# Mutating a minibinder against methylated-DNA–protein-cysteine methyltransferase

Methylated-DNA–protein-cysteine methyltransferase repairs DNA by transferring an alkyl group from a damaged guanine to one of its own cysteines. The site considered here spans several helices and neighbouring loops, where hydrophobic side chains sit among lysines and arginines.

Target sequence: MKSIFFYETSIGKIGIAEEGNAITNLYFHGEDVPEDAVVNETELLKEAGRQLQEYLAGERKEFDLPLSPVGTEFMQRVWDALCEIPYGETRCYQEIAQRIGNPKASRAVGLANNRNPIPIYIPCHRIIGKNGKLTGFRSGLGLKERLLELEEQHKDL

Starting minibinder, 66 residues: QRPKSIARAQAILAEFREAMPPEDFREFIRILRSGNFASILPPIFDSDDDWEPEDPRVFYRVLAEQ

Backbone model:
């Protein structure tokens, strides 16, 4: 049974879903949520919401939550590598491809990054182009820019 | 510019096929063909590649047909 709850945040109304005592999805404002999810604020979702609010306030730099993103084995390797990117830092697609042991897979990394079901908790916003250009983000480049600025402003505090 | 788009799609599919186990590649193709990408903003690939499709839905359809 998938449980979902919604939190009002500085970046809009955010849906967070869990199944089997692990976070599975984050939905940005206006995104479709699954019809079969039950609205139920579990203790895990309450804690996820608290950590999200702390992060958006610049008070939290790391998440301590069980995550279970659904995807292929390749996608999961990419998402695990994203989680290794420190707060306030960025990587390019080729660096992630190298990290997962497949240096020729930078475009496949880009696709997996775009398919990240748990943005923010899995920091897909921390991949940028090799030349510093902001590239693809599920909720648009404006939000990606805000998250990177938030992290830049707080990384030394 | 369709031949250039088809060649680009084929190159991307070849990269995916080489980069991942066959089961993962089949799942990528299944997701692509289901239209799940139709609701996603245009994919941004490697930054050292300035090319972007004019219409992401057209590009996704070309990918699915390869």
């Amino acid at each position: 049974m998938k449980s979902i709850f919604f939190y009002e945040t500085s970046i809009g109304k955010i849906g967070i879903a869990e199944e089997g005592n692990a976070i599975t999805n984050l939905y940005f404002h206006g995104e479709d949520v699954p019809e079969d999810a039950v609205v139920n604020e579990t203790e895990l979702l309450k804690e996820a919401g608290r950590q999200l609010q702390e992060y958006l306030a610049g008070e939290r730099k790391e998440f301590d939550l069980p995550l279970s993103p659904v995807g292929t084995e390749f996608m999961q390797r990419v998402w695990d590598a994203l989680c290794e990117i420190p707060y306030g830092e960025t990587r390019c697609y080729q660096e992630i491809a190298q990290r997962i042991g497949n240096p020729k897979a930078s475009r496949a990394v880009g696709l997996a990054n775009n398919r990240n079901p748990i943005p923010i908790y899995i920091p897909c916003h921390r991949i940028i182009g090799k030349n510093g250009k902001l590239t693809g983000f599920r909720s648009g480049l404006g939000l990606k820019e805000r998250l990177l600025e938030l992290e830049e402003q707080h990384k030394d505090l | 510019q369709r031949p250039k788009s088809i060649a680009r799609a084929q190159a991307i599919l070849a990269e995916f096929r080489e980069a991942m186990p066959p089961e993962d590649f089949r799942e990528f193709i299944r997701i692509l063909r289901s239209g799940n990408f139709a609701s996603i903003l245009p994919p941004i690939f490697d930054s050292d590649d300035d090319w972007e499709p004019e219409d992401p839905r057209v590009f996704y359809r070309v990918l699915a047909e390869q």

All structures and binding outcomes here are computational estimates, and none has been measured. Each mutant is made from the best design so far, called the current lead, and is compared with it.

## Binder helix 3 and target Gly110

The first mutant changes Pro43 to Ile in binder helix 3, and it ranks better than the start. The starting design cannot be placed reliably on the target, whereas Ile43 rests against target Gly110. Proline disrupts helical hydrogen bonding, so isoleucine may both steady the helix and fill the space over the glycine. This mutant becomes the current lead.

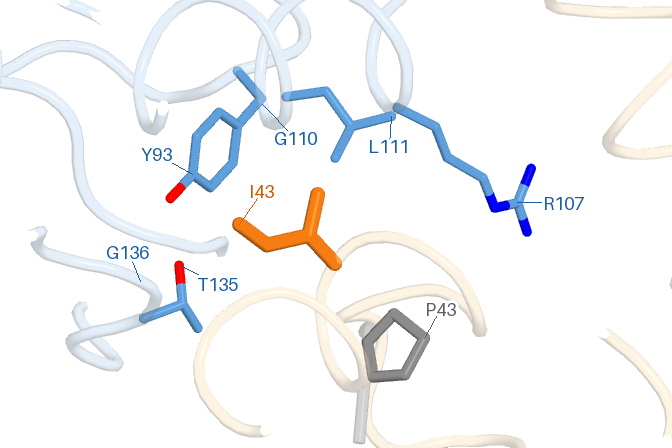
Pro43 to Ile, with the old binder laid onto the new pose, the old side chain gray, the new one orange, and target residues including Gly110 and Leu111 blue. These views use one predicted model apiece and draw its polar contacts as dashes; the text counts only contacts that most of the models share.

## Binder helix 1 and the stretch from target Asn102 to Ala108

Combining Phe16 to Val and Ala19 to Pro in helix 1 with Ser47 to Thr in helix 3 makes the modelled interaction far weaker. In the current lead, Phe16 lies against target Arg107 and Ala108, while Ala19 touches target Ala105 and hydrogen-bonds through its backbone to Asn102. Binder Ser47 has no consistent partner. The mutant has no dependable binding mode, plausibly because valine covers less surface and proline distorts the helix.

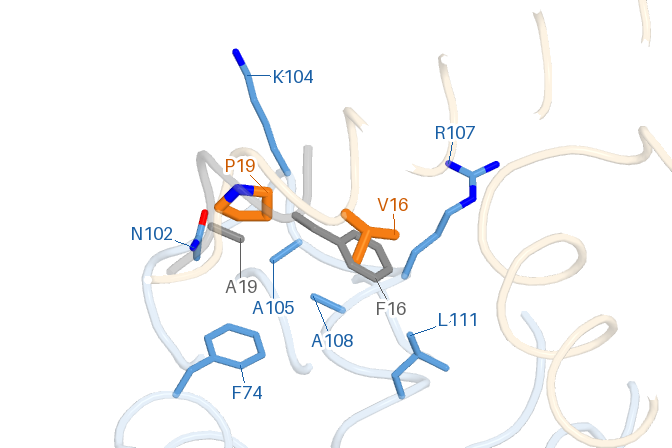
Ala19 to Pro and Phe16 to Val, near target Asn102, Ala105, Arg107 and Ala108.

Ala19 to Arg, with Phe45 to His in helix 3, scores far below the current lead. Again the binder's placement becomes uncertain. Arginine brings bulk and positive charge near target Lys104, which could be unfavorable. Binder Phe45 only grazes target Arg107, but its replacement might affect the binder's own fold.

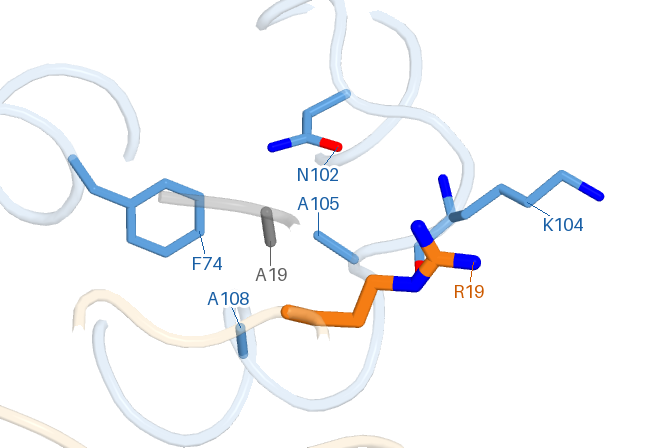
Ala19 to Arg, near target Asn102, Lys104 and Ala105.

## The target's hydrophobic patch and its charged surroundings

Phe28 to Tyr in helix 2, together with Ser39 to Tyr in helix 3, is predicted to stabilize the complex. Tyr28 keeps the ring's contacts with target Phe74, Met75, Ala108 and Leu111, and its hydroxyl adds a hydrogen bond to the Ala108 backbone. Binder Ser39 only brushes target Asn114, and Tyr39 just reaches target Asn114 and Arg138. The new hydrogen bond is a plausible explanation, although this mutant cannot separate the two mutations. Both are carried forward.

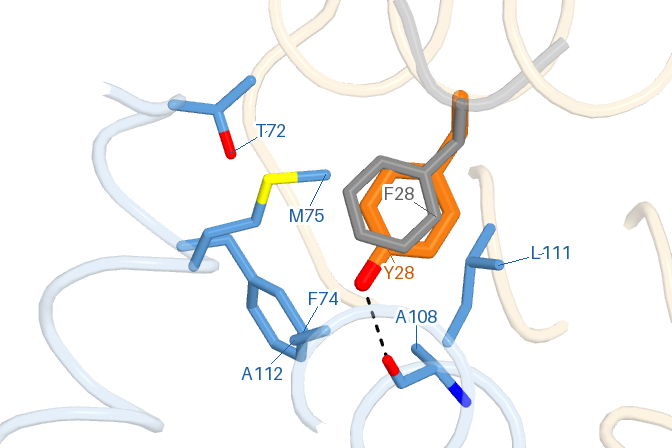
Phe28 to Tyr, among target Phe74, Met75, Ala108 and Leu111.

With Glu15 to Arg in helix 1 and Asp46 to Ala in helix 3, the design ranks far worse. Glu15 forms a salt bridge with target Arg107, while Asp46 lightly touches target Tyr93, Lys133 and Thr135. No reliable arrangement emerges for the mutant. Reversing the charge at position 15 probably turns attraction into repulsion, and losing a second acid near this basic surface may add to the cost.

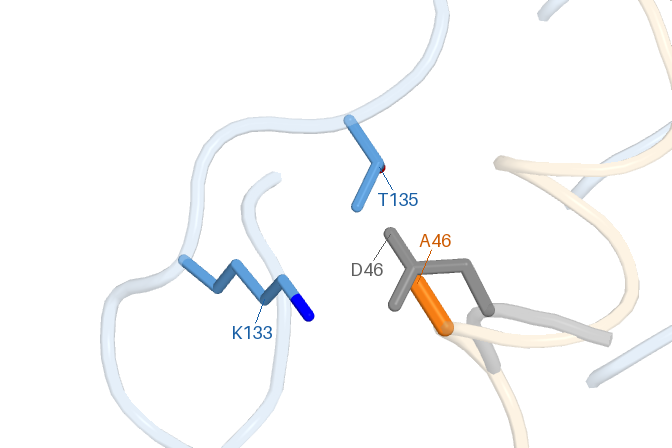
Asp46 to Ala, near target Lys133 and Thr135.

## Binder position 19 and the end of helix 3

Ala19 to Val plus Ser47 to Ala leaves the ranking about the same. Val19 retains the backbone hydrogen bond to target Asn102 and adds packing against Lys104 and Ala105. Binder Ala47 sits more fully against target Arg107 than serine does, and binder Glu18 gains a salt bridge to target Lys104. Extra contacts evidently do not guarantee a predicted gain, and the current lead stays.

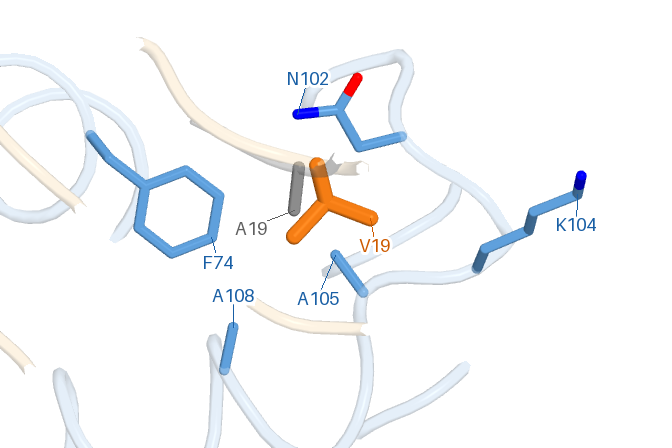
Ala19 to Val, beside target Asn102, Lys104 and Ala105.

Pairing Ala19 to Gly with Asp48 to Tyr in helix 3 is predicted to destabilize the complex. The backbone bond to target Asn102 survives, and position 48 shifts from target Lys130 to Arg107. Binder Glu15 and Asp24 even gain contacts, so the contacts alone do not explain the decline. Glycine's flexibility may loosen helix 1.

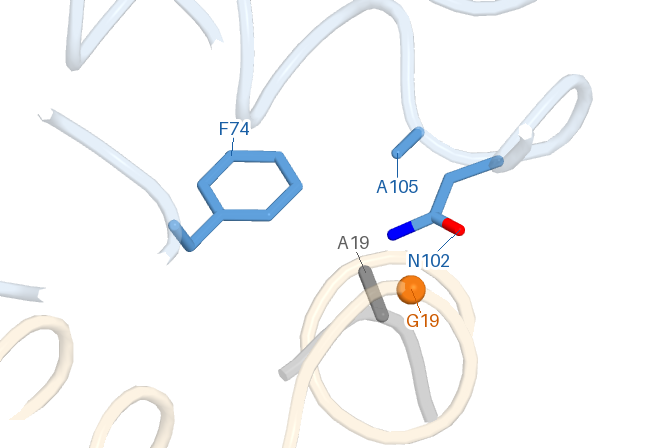
Ala19 to Gly, with target Phe74, Asn102 and Ala105.

## Binder helices 2 and 3 at the edges of the site

The mutant carrying Asp24 to Glu in helix 2 and Ile43 to Asn scores far below the current lead. Glu24 keeps the hydrogen bonds to the backbone of target Glu73 and Phe74, but its packing moves from Thr72 to the similarly charged Glu73. Binder Ile43 contacts target Gly110, Asn114 and Gly136, of which asparagine keeps only Gly136. A polar amide likely suits this spot poorly, though either mutation could contribute.

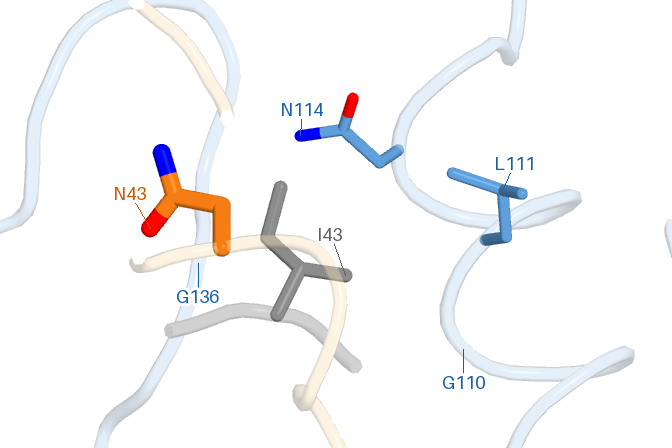
Ile43 to Asn, near target Gly110, Asn114 and Gly136.

Reverting Tyr39 to Ser, alongside Ser47 to Ala, makes little difference to the modelled interaction. Position 39 loses its glancing contacts with target Asn114 and Arg138, and position 47 loses its light touch on target Arg107. Tyr39 therefore seems to add little at this stage, which points toward Tyr28 as the source of their joint gain. The current lead keeps both tyrosines.

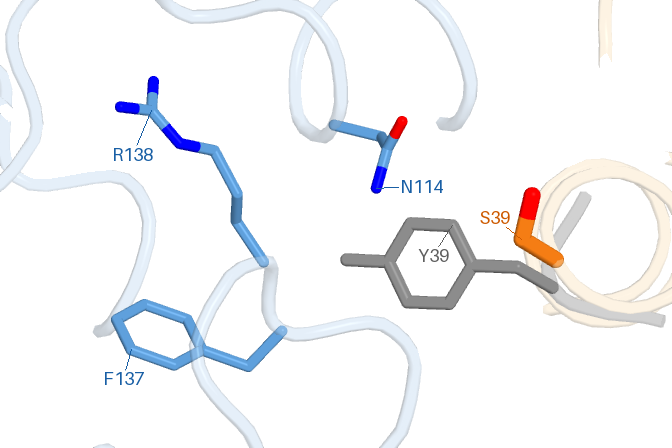
Tyr39 to Ser, near target Asn114, Phe137 and Arg138.

## Around target Lys104, Arg107 and Gly110

When Ala19 to Val accompanies Asp48 to Ala, the modelled interaction gets stronger. Val19 again lies against target Lys104 and Ala105, and binder Glu18 again pairs with that lysine. Position 48 trades target Lys130 for packing against Arg107. Binder Asp24 gains contacts with target Thr72 and Phe74, while binder Leu32 loses target Leu111 and binder Ile44 loses its backbone bond to target Arg107. Since Val19 brings no gain with Ala47, the benefit may come from Ala48 or from the combination. Both mutations enter the current lead.

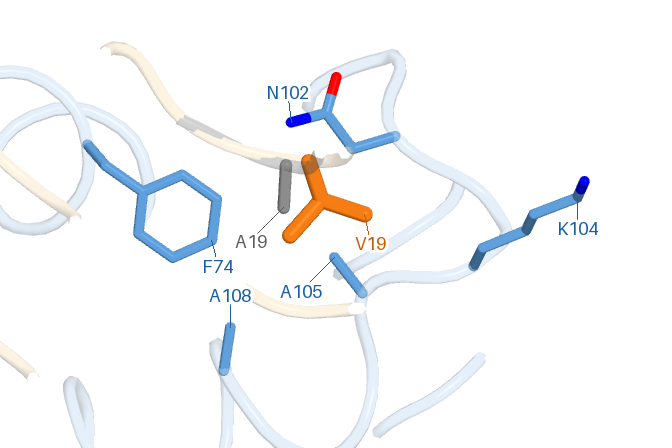
Ala19 to Val, with target Phe74, Asn102, Lys104 and Ala105.

Ile43 to Leu, with Asp50 to Ser in the loop after helix 3, ranks worse. Leucine still meets target Gly110 but gives up Asn114 and Gly136, suggesting that shape matters as well as hydrophobicity. Binder Ser50 loses both the packing and the salt bridge that aspartate makes with target Arg107. Either loss could account for the result.

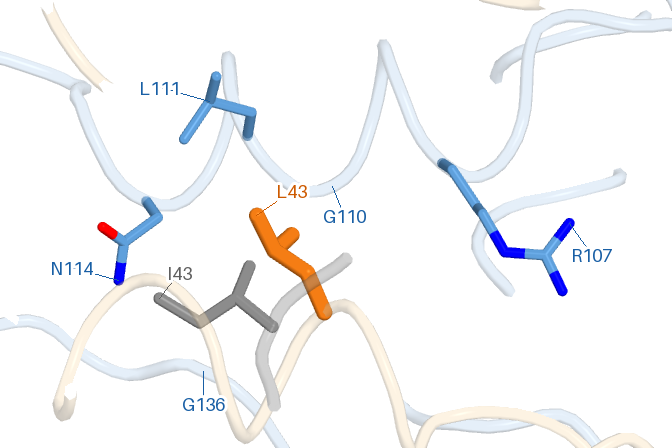
Ile43 to Leu, near target Gly110, Asn114 and Gly136.

## Hydrogen bonds and salt bridges around the hydrophobic patch

Asp24 to Glu and Arg30 to Met in helix 2, plus Tyr39 to His, are together predicted to destabilize the complex. Glu24 still touches target Thr72 and Phe74, but loses the hydrogen bonds to Thr72 and to the backbone of Glu73 and Phe74. Binder Tyr39 by now packs against and hydrogen-bonds to target Asn114, and histidine does neither. Binder Met30 removes a positive charge near target Arg115, but any relief appears too small to offset these losses.

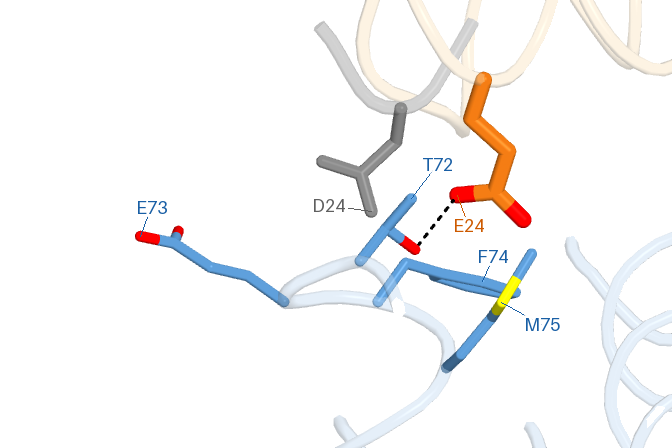
Asp24 to Glu, beside target Thr72, Glu73 and Phe74.

Changing Glu15 to Val and Tyr28 to Phe makes the modelled interaction far weaker. Val15 touches target Lys104 but cannot form the salt bridge to Arg107. Binder Phe28 preserves the ring's packing but lacks the hydroxyl that bonds to target Ala108. The result suggests that packing cannot replace these polar links, although their separate shares are unknown.

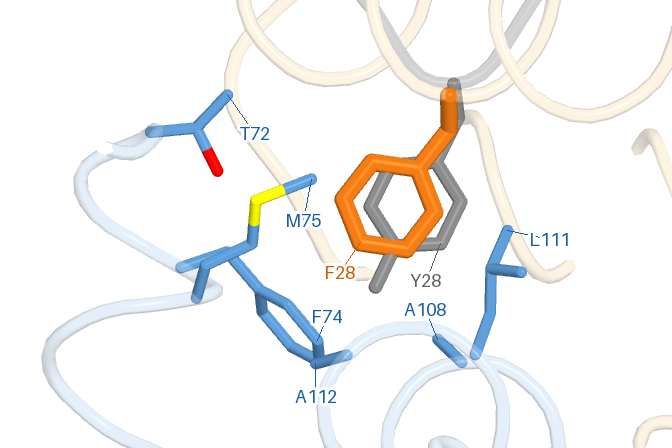
Tyr28 to Phe, among target Phe74, Met75, Ala108 and Leu111.

A mutant with Glu18 to Asp in helix 1 and Phe45 to Lys scores below the current lead. Aspartate keeps the charge but loses the salt bridge to target Lys104, probably because it is shorter. Binder Lys45 drops the faint contact with target Arg107, and neighbouring binder Asp46 loses its salt bridge to target Lys133. Both broken charge pairs may matter.

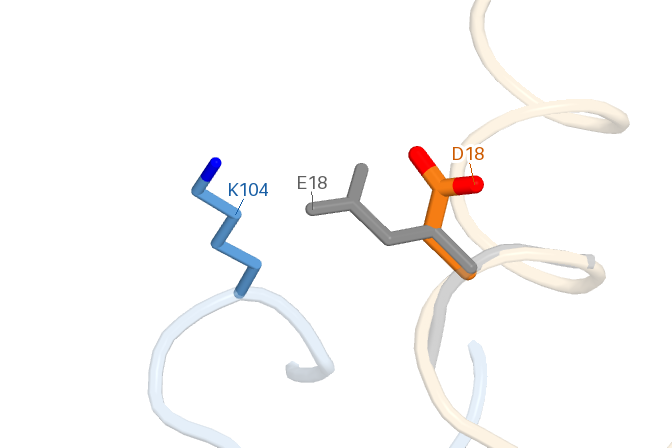
Glu18 to Asp, with target Lys104.

## Helix 3 along target Tyr93, Leu111 and Arg115

Ile40 to Tyr, Ile44 to Leu and Ser47 to Ala, all in helix 3, together score above the current lead. Where Ile40 only skims target Leu111, Tyr40 lies against it and hydrogen-bonds to target Arg115. Binder Leu44 keeps the packing against target Arg107 and restores the backbone bond to it, while Ala47, like serine, contacts target Tyr93. Elsewhere, binder Leu32 regains target Leu111, and binder Asp24 loses its hydrogen bond to target Thr72. Tyrosine's ring and hydroxyl seem well suited to this mixed surface, but no mutation is tested alone. All three are kept.

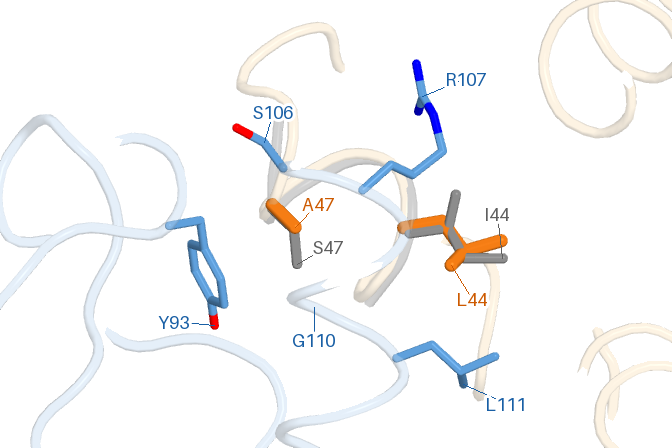
Ser47 to Ala and Ile44 to Leu, near target Tyr93, Arg107 and Leu111.

## Binder position 16 and the loop after helix 3

Phe16 to Leu, combined with Glu52 to Gly in the loop, ranks worse. Leucine touches the same target residues as phenylalanine, Arg107 and Ala108, and position 52 has no lasting contact in either form. The contact partners offer no clear reason for the drop.

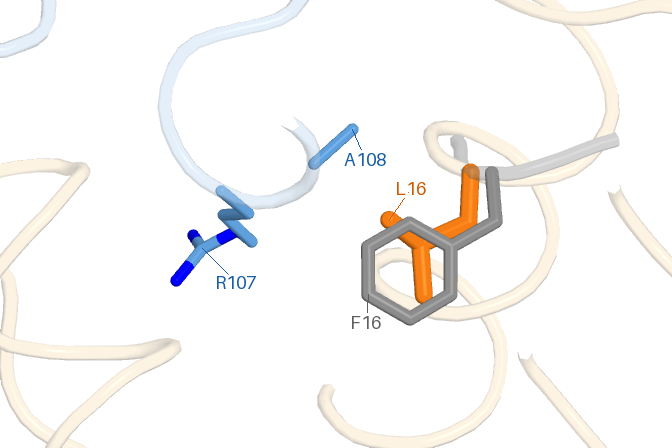
Phe16 to Leu, beside target Arg107 and Ala108.

Glu52 to Gly alone scores about level with the current lead. Neither residue engages the target, and the mutation is not adopted. This control points to Phe16 to Leu as the cause of the preceding decline, perhaps because a flat aromatic ring fits against target Arg107 better than a branched chain does.

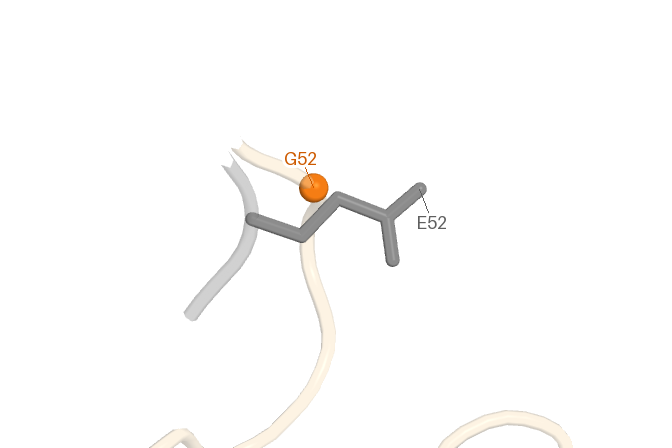
Glu52 to Gly, with no target residue near enough to be drawn.

## The whole interface

The best design overall carries Ala19 to Val, Phe28 to Tyr, Ser39 to Tyr, Ile40 to Tyr, Pro43 to Ile, Ile44 to Leu, Ser47 to Ala and Asp48 to Ala. It ranks far better than the start, and its interface is predicted with confidence.

Final sequence: QRPKSIARAQAILAEFREVMPPEDFREYIRILRSGNFAYYLPILFDAADDWEPEDPRVFYRVLAEQ

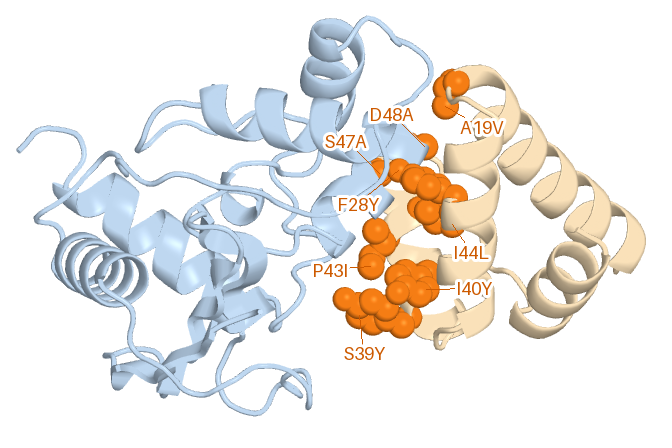
The final complex, with the target pale blue, the binder pale orange and side chains that differ from the start as orange spheres.

The predictions favor a binder that covers the target's hydrophobic patch at Phe74, Met75, Ala108 and Leu111 while making hydrogen bonds at its edges. Tyrosines at binder positions 28 and 40 do both, supported by Met20, Ile31 and Leu32. Isoleucine appears to be the best of the residues tried at position 43, and aspartate at 24 bonds to the backbone of target Glu73 and Phe74.

They also favor surrounding target Arg107 with acids at binder positions 15 and 50, an aromatic ring at 16, and nonpolar side chains at 12, 44 and 48. Alanine or valine suits position 19, and binder Asp46 pairs with target Lys133. Position 47 accepts serine or alanine, and position 52 tolerates glycine.

The predictions disfavor leucine at 16. Less certainly, since these changes come in combinations, they also disfavor proline, glycine or arginine at 19, the longer acid at 24, the shorter acid at 18, loss of the hydroxyl at 28, and removal or reversal of the negative charges facing this basic surface.